# Editing a minibinder against a glyoxalase family protein

The target is a glyoxalase family protein from Pseudoleptotrichia goodfellowii.

Target sequence: MKIKSVAIGIPVNNLEKSAKWYKDIFEPEEESVPSVDSPIIEYKTGPVWIQLFEGKTEDSDNIVNFEVENLEKEYNRLKEMSVINDEEITDIPDVIKYLEFKDPDGNKLTFVEIYSEAELKSK

Starting binder: SLSRRLRALLALLRAFLERGIDLNKPFEVEFSFEDDDEPYVVTIVFPKGMTVEEVLEQAKEILEAIEEAQ

All structures and binding effects here are computed predictions, not measurements.

## Round 1

Q: The starting binder has no reliably modelled position on the target. Are Leu12 to Phe, Ala15 to Thr and Glu28 to Gly together predicted to improve it?

A: No, a step backward. The placement stays uncertain, so no contacts explain why. The start remains the working design.

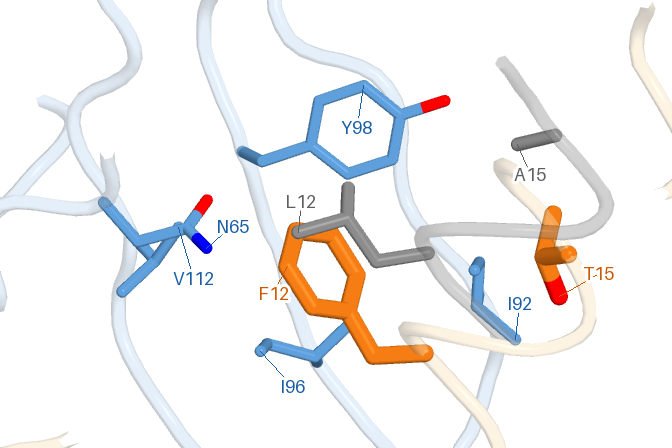
Leu12 to Phe and Ala15 to Thr near target Asn65, Ile96 and Tyr98, with old side chains gray, new ones orange and target residues blue. Each close-up shows one of several predicted models, with close polar atoms joined by dashes; only those that persist from model to model count as bonds in the text.

## Round 2

Q: Binder Glu28, in the first strand, has no dependable contacts yet. Does Glu28 to Arg improve predicted binding?

A: Yes, and it is carried forward. The binder now docks convincingly, with Arg28 forming a salt bridge to target Glu58, touching target Asn62 and pairing backbones with target Ile63. Removing a negative charge near an acidic target loop probably helps.

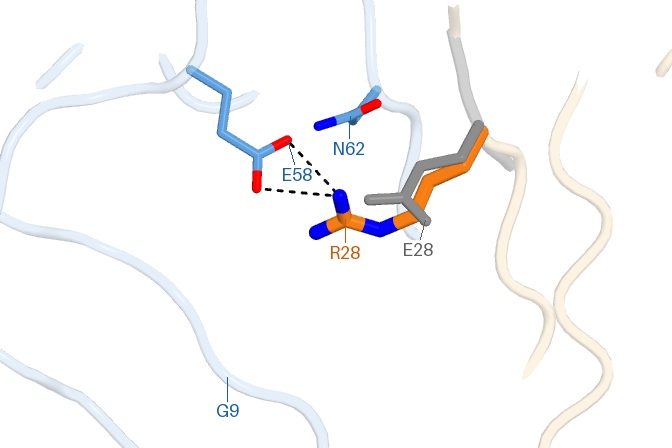
Glu28 to Arg beside target Gly9, Glu58 and Asn62.

## Round 3

Q: Binder Arg28 reaches target Glu58, Asn62 and Ile63. Will Arg28 to Leu strengthen the modelled interaction?

A: No, it weakens it, and the docking becomes uncertain. Leucine's hydrocarbon side chain may suit these polar surroundings poorly. Arg28 stays.

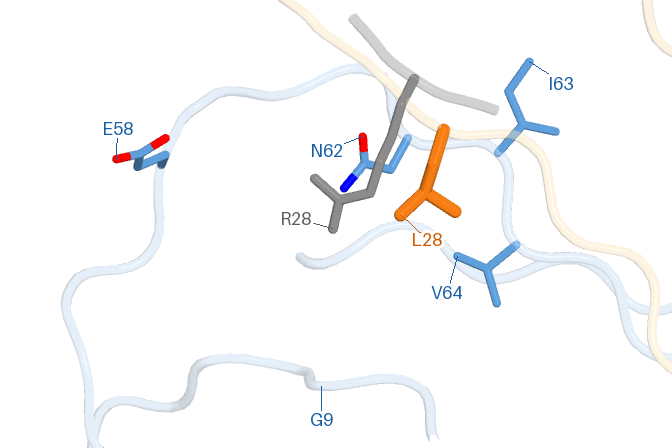
Arg28 to Leu near target Glu58, Asn62 and Ile63.

## Round 4

Q: Binder Ala8, in the first helix, rests against target Ile96 and Ile114, while binder Glu30 pairs backbones with target Ile63 and Asn65. Is a variant with Ala8 to Arg and Glu30 to Lys expected to bind better or worse?

A: Much worse, with no settled placement, so both are dropped. Long, charged side chains may sit badly against hydrophobic surfaces, though either edit could be responsible.

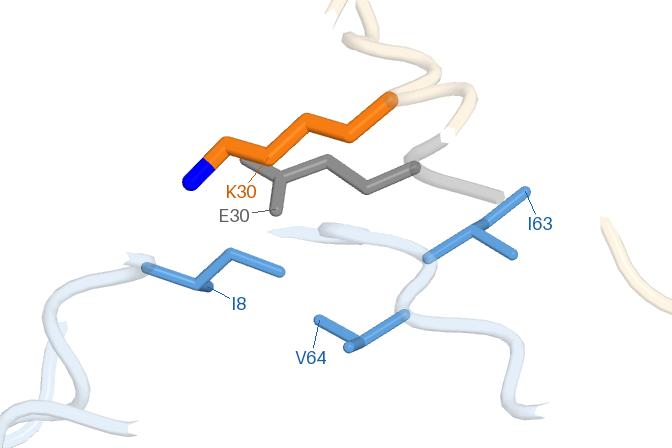
Glu30 to Lys near target Ile8, Ile63 and Val64.

## Round 5

Q: Binder Phe33 touches target Glu67, and binder Val41, in the second strand, touches target Val6 and Ile8. Are Phe33 to Leu and Val41 to Asn predicted to strengthen or weaken binding?

A: Neither; it stays about the same. Leu33 has no lasting contact, while Asn41 keeps valine's neighbours and hydrogen-bonds to the backbone of target Ala7. Gains and losses may cancel. Neither edit is kept.

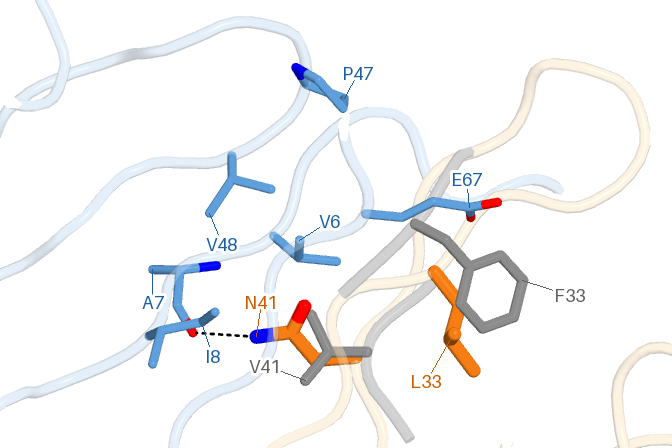
Phe33 to Leu and Val41 to Asn with target Val6, Ala7, Ile8 and Glu67.

## Round 6

Q: Binder Ala8 meets target Ile96 and Ile114, and binder Pro26, in a loop, grazes target Ser60 and Asp61. Do Ala8 to Asn and Pro26 to Gly affect predicted binding?

A: They seem to: it weakens sharply, and the docking becomes unreliable. Asparagine may be too polar for that patch, or glycine may loosen the loop. Both are discarded.

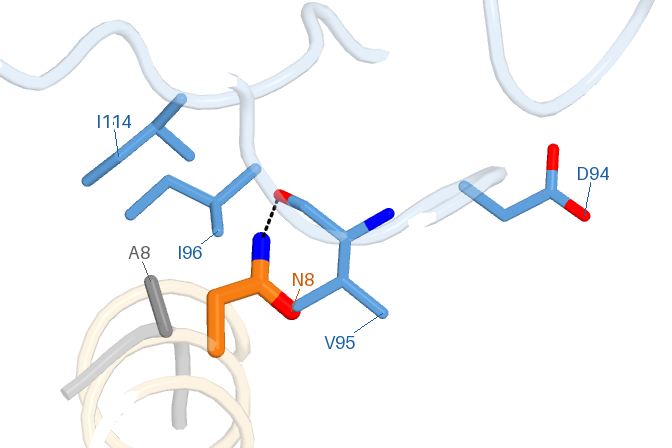
Ala8 to Asn near target Val95, Ile96 and Ile114.

## Round 7

Q: The backbone of binder Glu30 hydrogen-bonds to target Ile63 and Asn65. Is Glu30 to Pro a predicted improvement?

A: No, a setback, and no clear placement survives. Proline lacks a backbone amide hydrogen, so it probably disrupts the strand pairing. The working design stands.

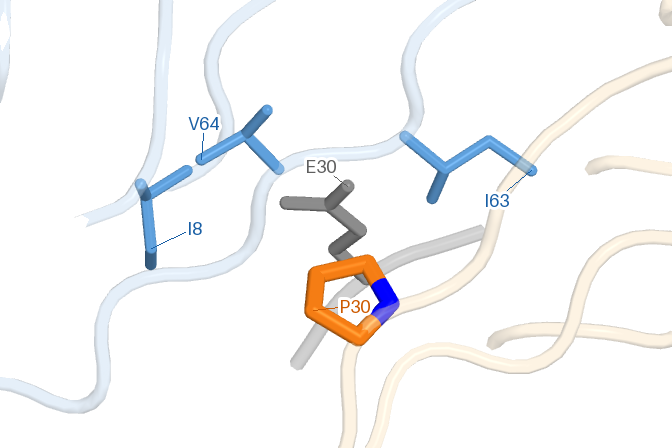
Glu30 to Pro beside target Ile8, Ile63 and Val64.

## Round 8

Q: Binder Arg5 forms a salt bridge with target Glu67 and touches target Ile114. Binder Leu12 lies against target Asn65, Ile96 and Tyr98, and binder Lys25 contacts target Asp59. Do Arg5 to Ile, Leu12 to Lys and Lys25 to Ile improve computed binding?

A: No, it declines steeply, leaving the docking uncertain. Removing positive charges near acidic residues could hurt, as could putting one on a hydrophobic patch. None is kept.

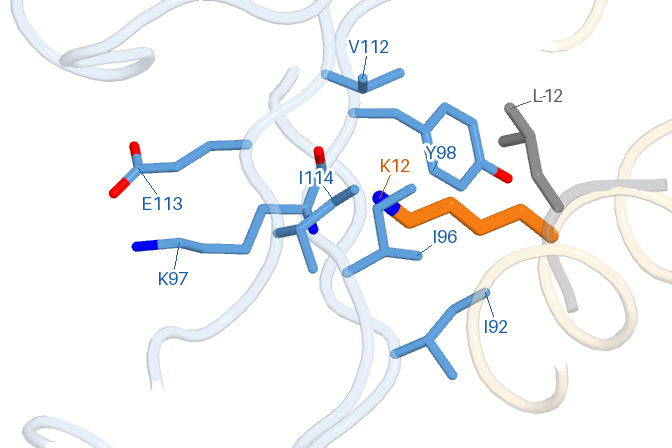
Leu12 to Lys, laid onto the earlier design's pose, near target Ile96, Tyr98 and Val112.

## Round 9

Q: Binder Phe27 brushes target Ser60, Asp61 and Asn62, and binder Arg28 bridges to target Glu58. Will Phe27 to Leu and Arg28 to His tighten predicted binding?

A: No, it is about as strong. Leu27 rests on target Asp61 and Ile63, while His28 pairs backbones with both and touches target Asn62. The salt bridge is gone, suggesting that a polar, non-acidic residue may suffice here. The working design is unchanged.

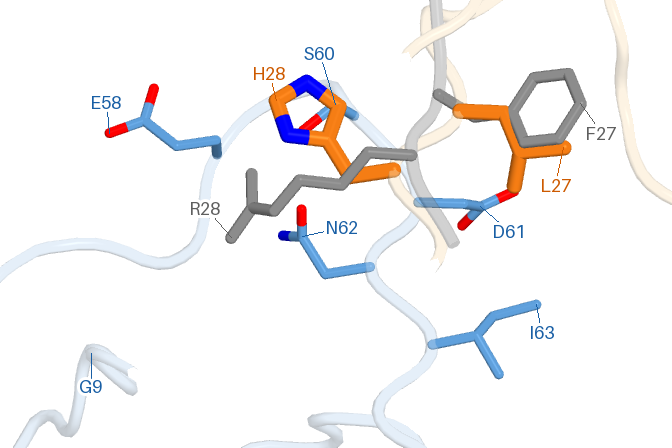
Phe27 to Leu and Arg28 to His near target Glu58, Asp61, Asn62 and Ile63.

## Round 10

Q: Binder Phe33 leans on target Glu67. Should we expect better or worse binding from Phe33 to Glu?

A: Worse, with the placement now in doubt. Since leucine was tolerated in round 5, repulsion between the glutamates is a likelier cause than loss of the ring. Phe33 stays.

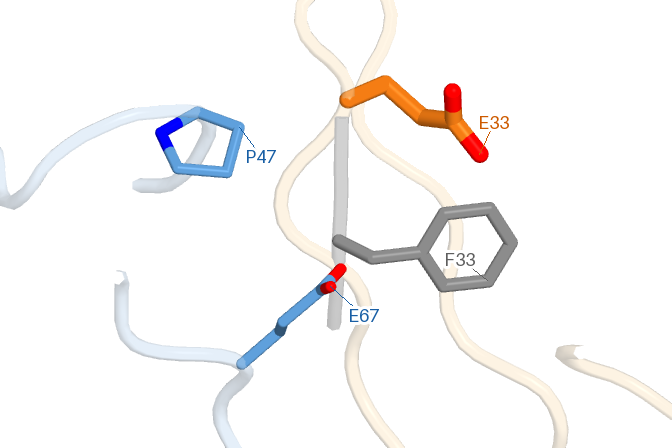
Phe33 to Glu, laid onto the earlier design's pose, near target Pro47 and Glu67.

## Round 11

Q: Binder Glu30 holds target Ile63 and Asn65 through its backbone. Is Glu30 to Val predicted to strengthen or weaken binding?

A: To strengthen it greatly, and Val30 joins the working design. It keeps the backbone bonds and nestles against target Ile8 and Val64. Compact, beta-branched valine favors strands and probably fits this hydrophobic spot well. Binder Arg28 loses its salt bridge, while binder Lys25 gains one with target Asp61.

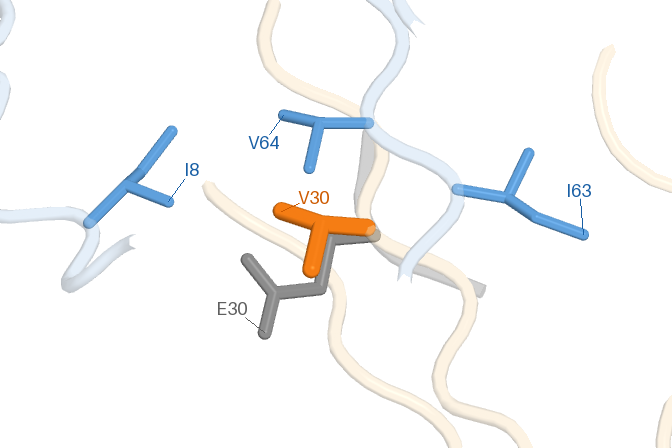
Glu30 to Val against target Ile8, Ile63 and Val64.

## Round 12

Q: Binder Ala15, in the first helix, only skims target Ile92 and Tyr98. Does Ala15 to Ser affect modelled binding?

A: It doesn't appear to. Ser15 hydrogen-bonds to target Tyr98, but that may merely replace a bond to water. Ala15 stays.

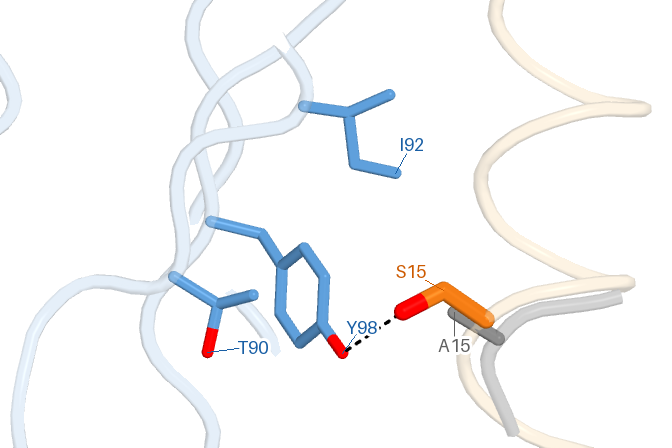
Ala15 to Ser near target Thr90, Ile92 and Tyr98.

## Round 13

Q: Binder Val30 sits against target Ile8 and Val64. Is Val30 to Leu predicted to improve on the working design?

A: No, it is a large step backward. Leucine makes the same contacts, so these don't explain the loss. Its greater bulk or weaker strand preference might. Val30 stays.

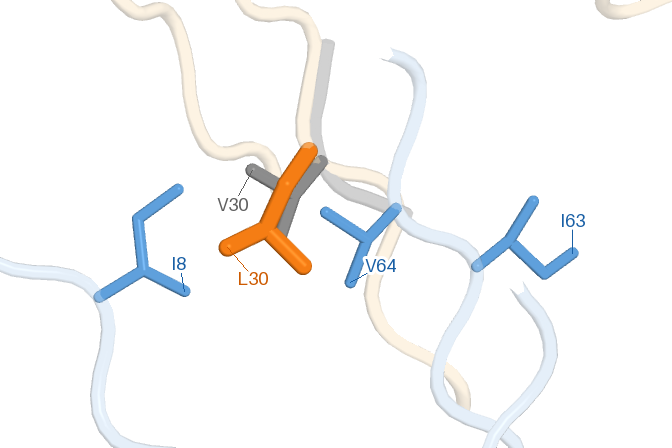
Val30 to Leu against target Ile8, Ile63 and Val64.

## Round 14

Q: Binder Phe16, on the helix, touches target Ile63, Asn65, Tyr98 and Thr110. Binder Phe31, on the strand, touches target Asn65, Val112 and Ile114. Do Phe16 to Met and Phe31 to Gln improve predicted binding?

A: No, it declines. Met16 retains only target Ile63 and Thr110, while Gln31 hydrogen-bonds to target Asn65 but leaves the hydrophobic residues. Neighbouring strand contacts also disappear, so poorer packing is a plausible cause. Both edits are dropped.

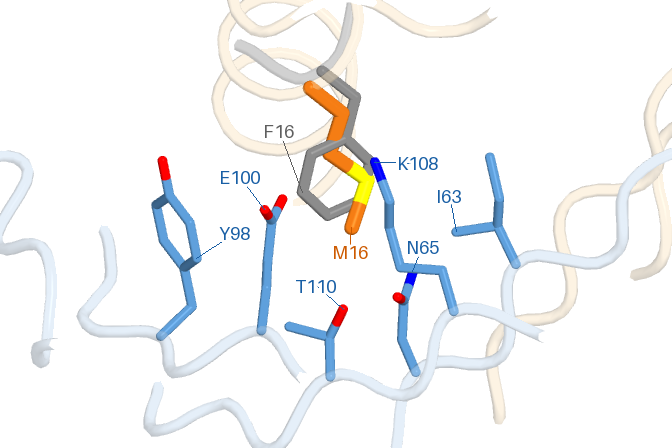
Phe16 to Met near target Ile63, Asn65, Tyr98 and Thr110.

## Round 15

Q: Binder Glu68, in the second helix, makes no lasting target contact. Will Glu68 to Ala strengthen the computed interaction?

A: No, it is about as strong, probably because Ala68 is also away from the interface. The edit is not kept.

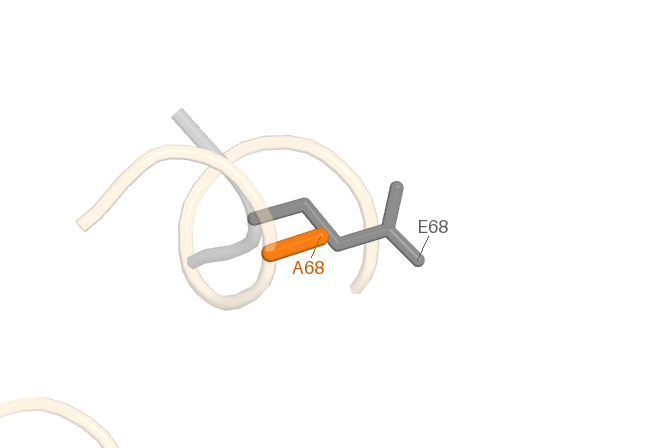
Glu68 to Ala, with no target residue close enough to draw.

## Round 16

Q: Binder Phe16 touches target Ile63, Asn65, Tyr98 and Thr110, and binder Arg19 forms a salt bridge with target Glu100. Is a variant with Phe16 to Met and Arg19 to Lys expected to bind better or worse?

A: Better, and both are carried forward. Met16 again touches target Ile63 and Thr110. Lys19 keeps the salt bridge and adds a hydrogen bond to target Tyr98, which may help, though neither edit was tested alone. Methionine's presence here points to Gln31 as the likelier problem in round 14.

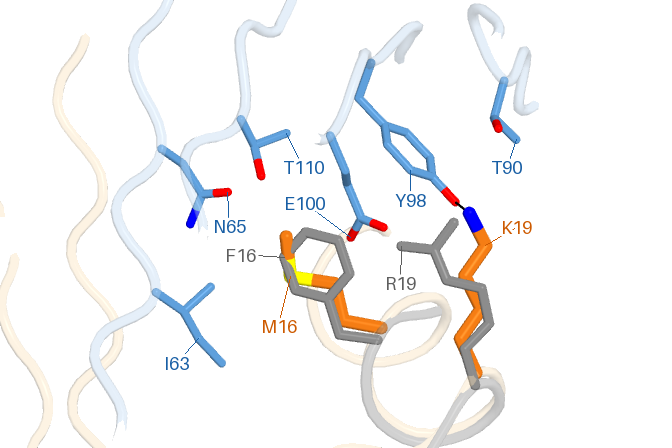
Phe16 to Met and Arg19 to Lys near target Ile63, Tyr98, Glu100 and Thr110.

## Round 17

Q: Binder Ala15 touches target Tyr98, and binder Pro39 touches target Pro47. Binder Ser32 pairs backbones with target Asn65 and Glu67 and contacts target Phe66. Are Ala15 to Ser, Ser32 to Ala and Pro39 to Leu predicted to strengthen or weaken binding?

A: To strengthen it, and all are kept. Ser15 hydrogen-bonds to target Tyr98, Ala32 preserves the backbone pairing, and Leu39 extends to target Val48. Ser15 alone made little difference earlier, so the gain may come from the other edits or the combination.

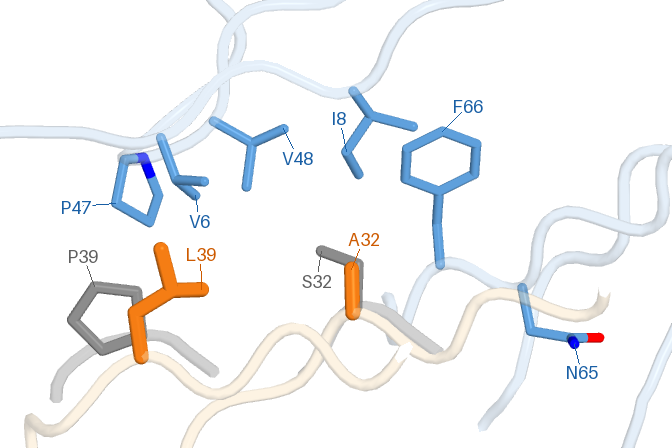
Ser32 to Ala and Pro39 to Leu near target Pro47, Val48, Asn65 and Phe66.

## What this target wants

Round 17 gives the best design, predicted to bind far better than the start, with a confidently modelled interface.

Final binder: SLSRRLRALLALLRSMLEKGIDLNKPFRVVFAFEDDDELYVVTIVFPKGMTVEEVLEQAKEILEAIEEAQ

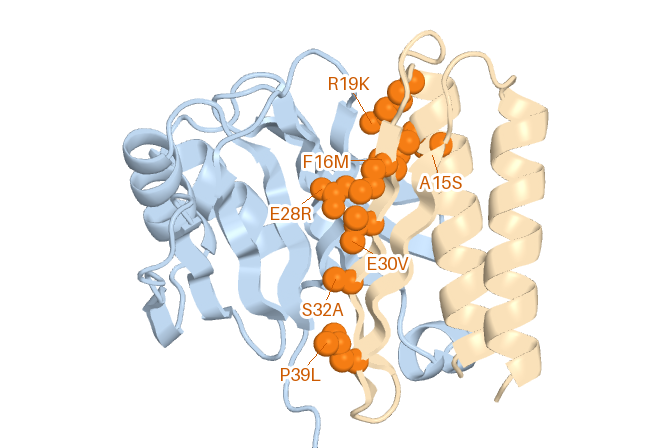
The final complex, with the target pale blue, the binder pale orange and side chains that differ from the start as orange spheres.

The predictions favor a binder strand, residues 28 to 34, running along target Asp61 to Glu67 and held by backbone hydrogen bonds. They favor valine at binder position 30, facing target Ile8 and Val64, over glutamate, leucine or proline. Position 28 appears to suit a polar, non-acidic residue such as arginine, rather than glutamate or leucine. Glutamate is disfavored at position 33, beside target Glu67.

The binder's first helix covers target Ile96, Tyr98 and Ile114. Here the evidence comes from combined edits and is less certain. It favors a small nonpolar residue at binder position 8, hydrophobic ones at 12, 16 and neighbouring strand position 31, and lysine at 19. Binder Arg5 and Lys25 supply positive charges opposite target Glu67 and Asp61, while binder Leu39 and Val41 add hydrophobic contacts with target Val48, Val6 and Ile8.

Overall, the models favor intact strand pairing and well-fitted nonpolar side chains, and disfavor charged or polar residues on the hydrophobic patches.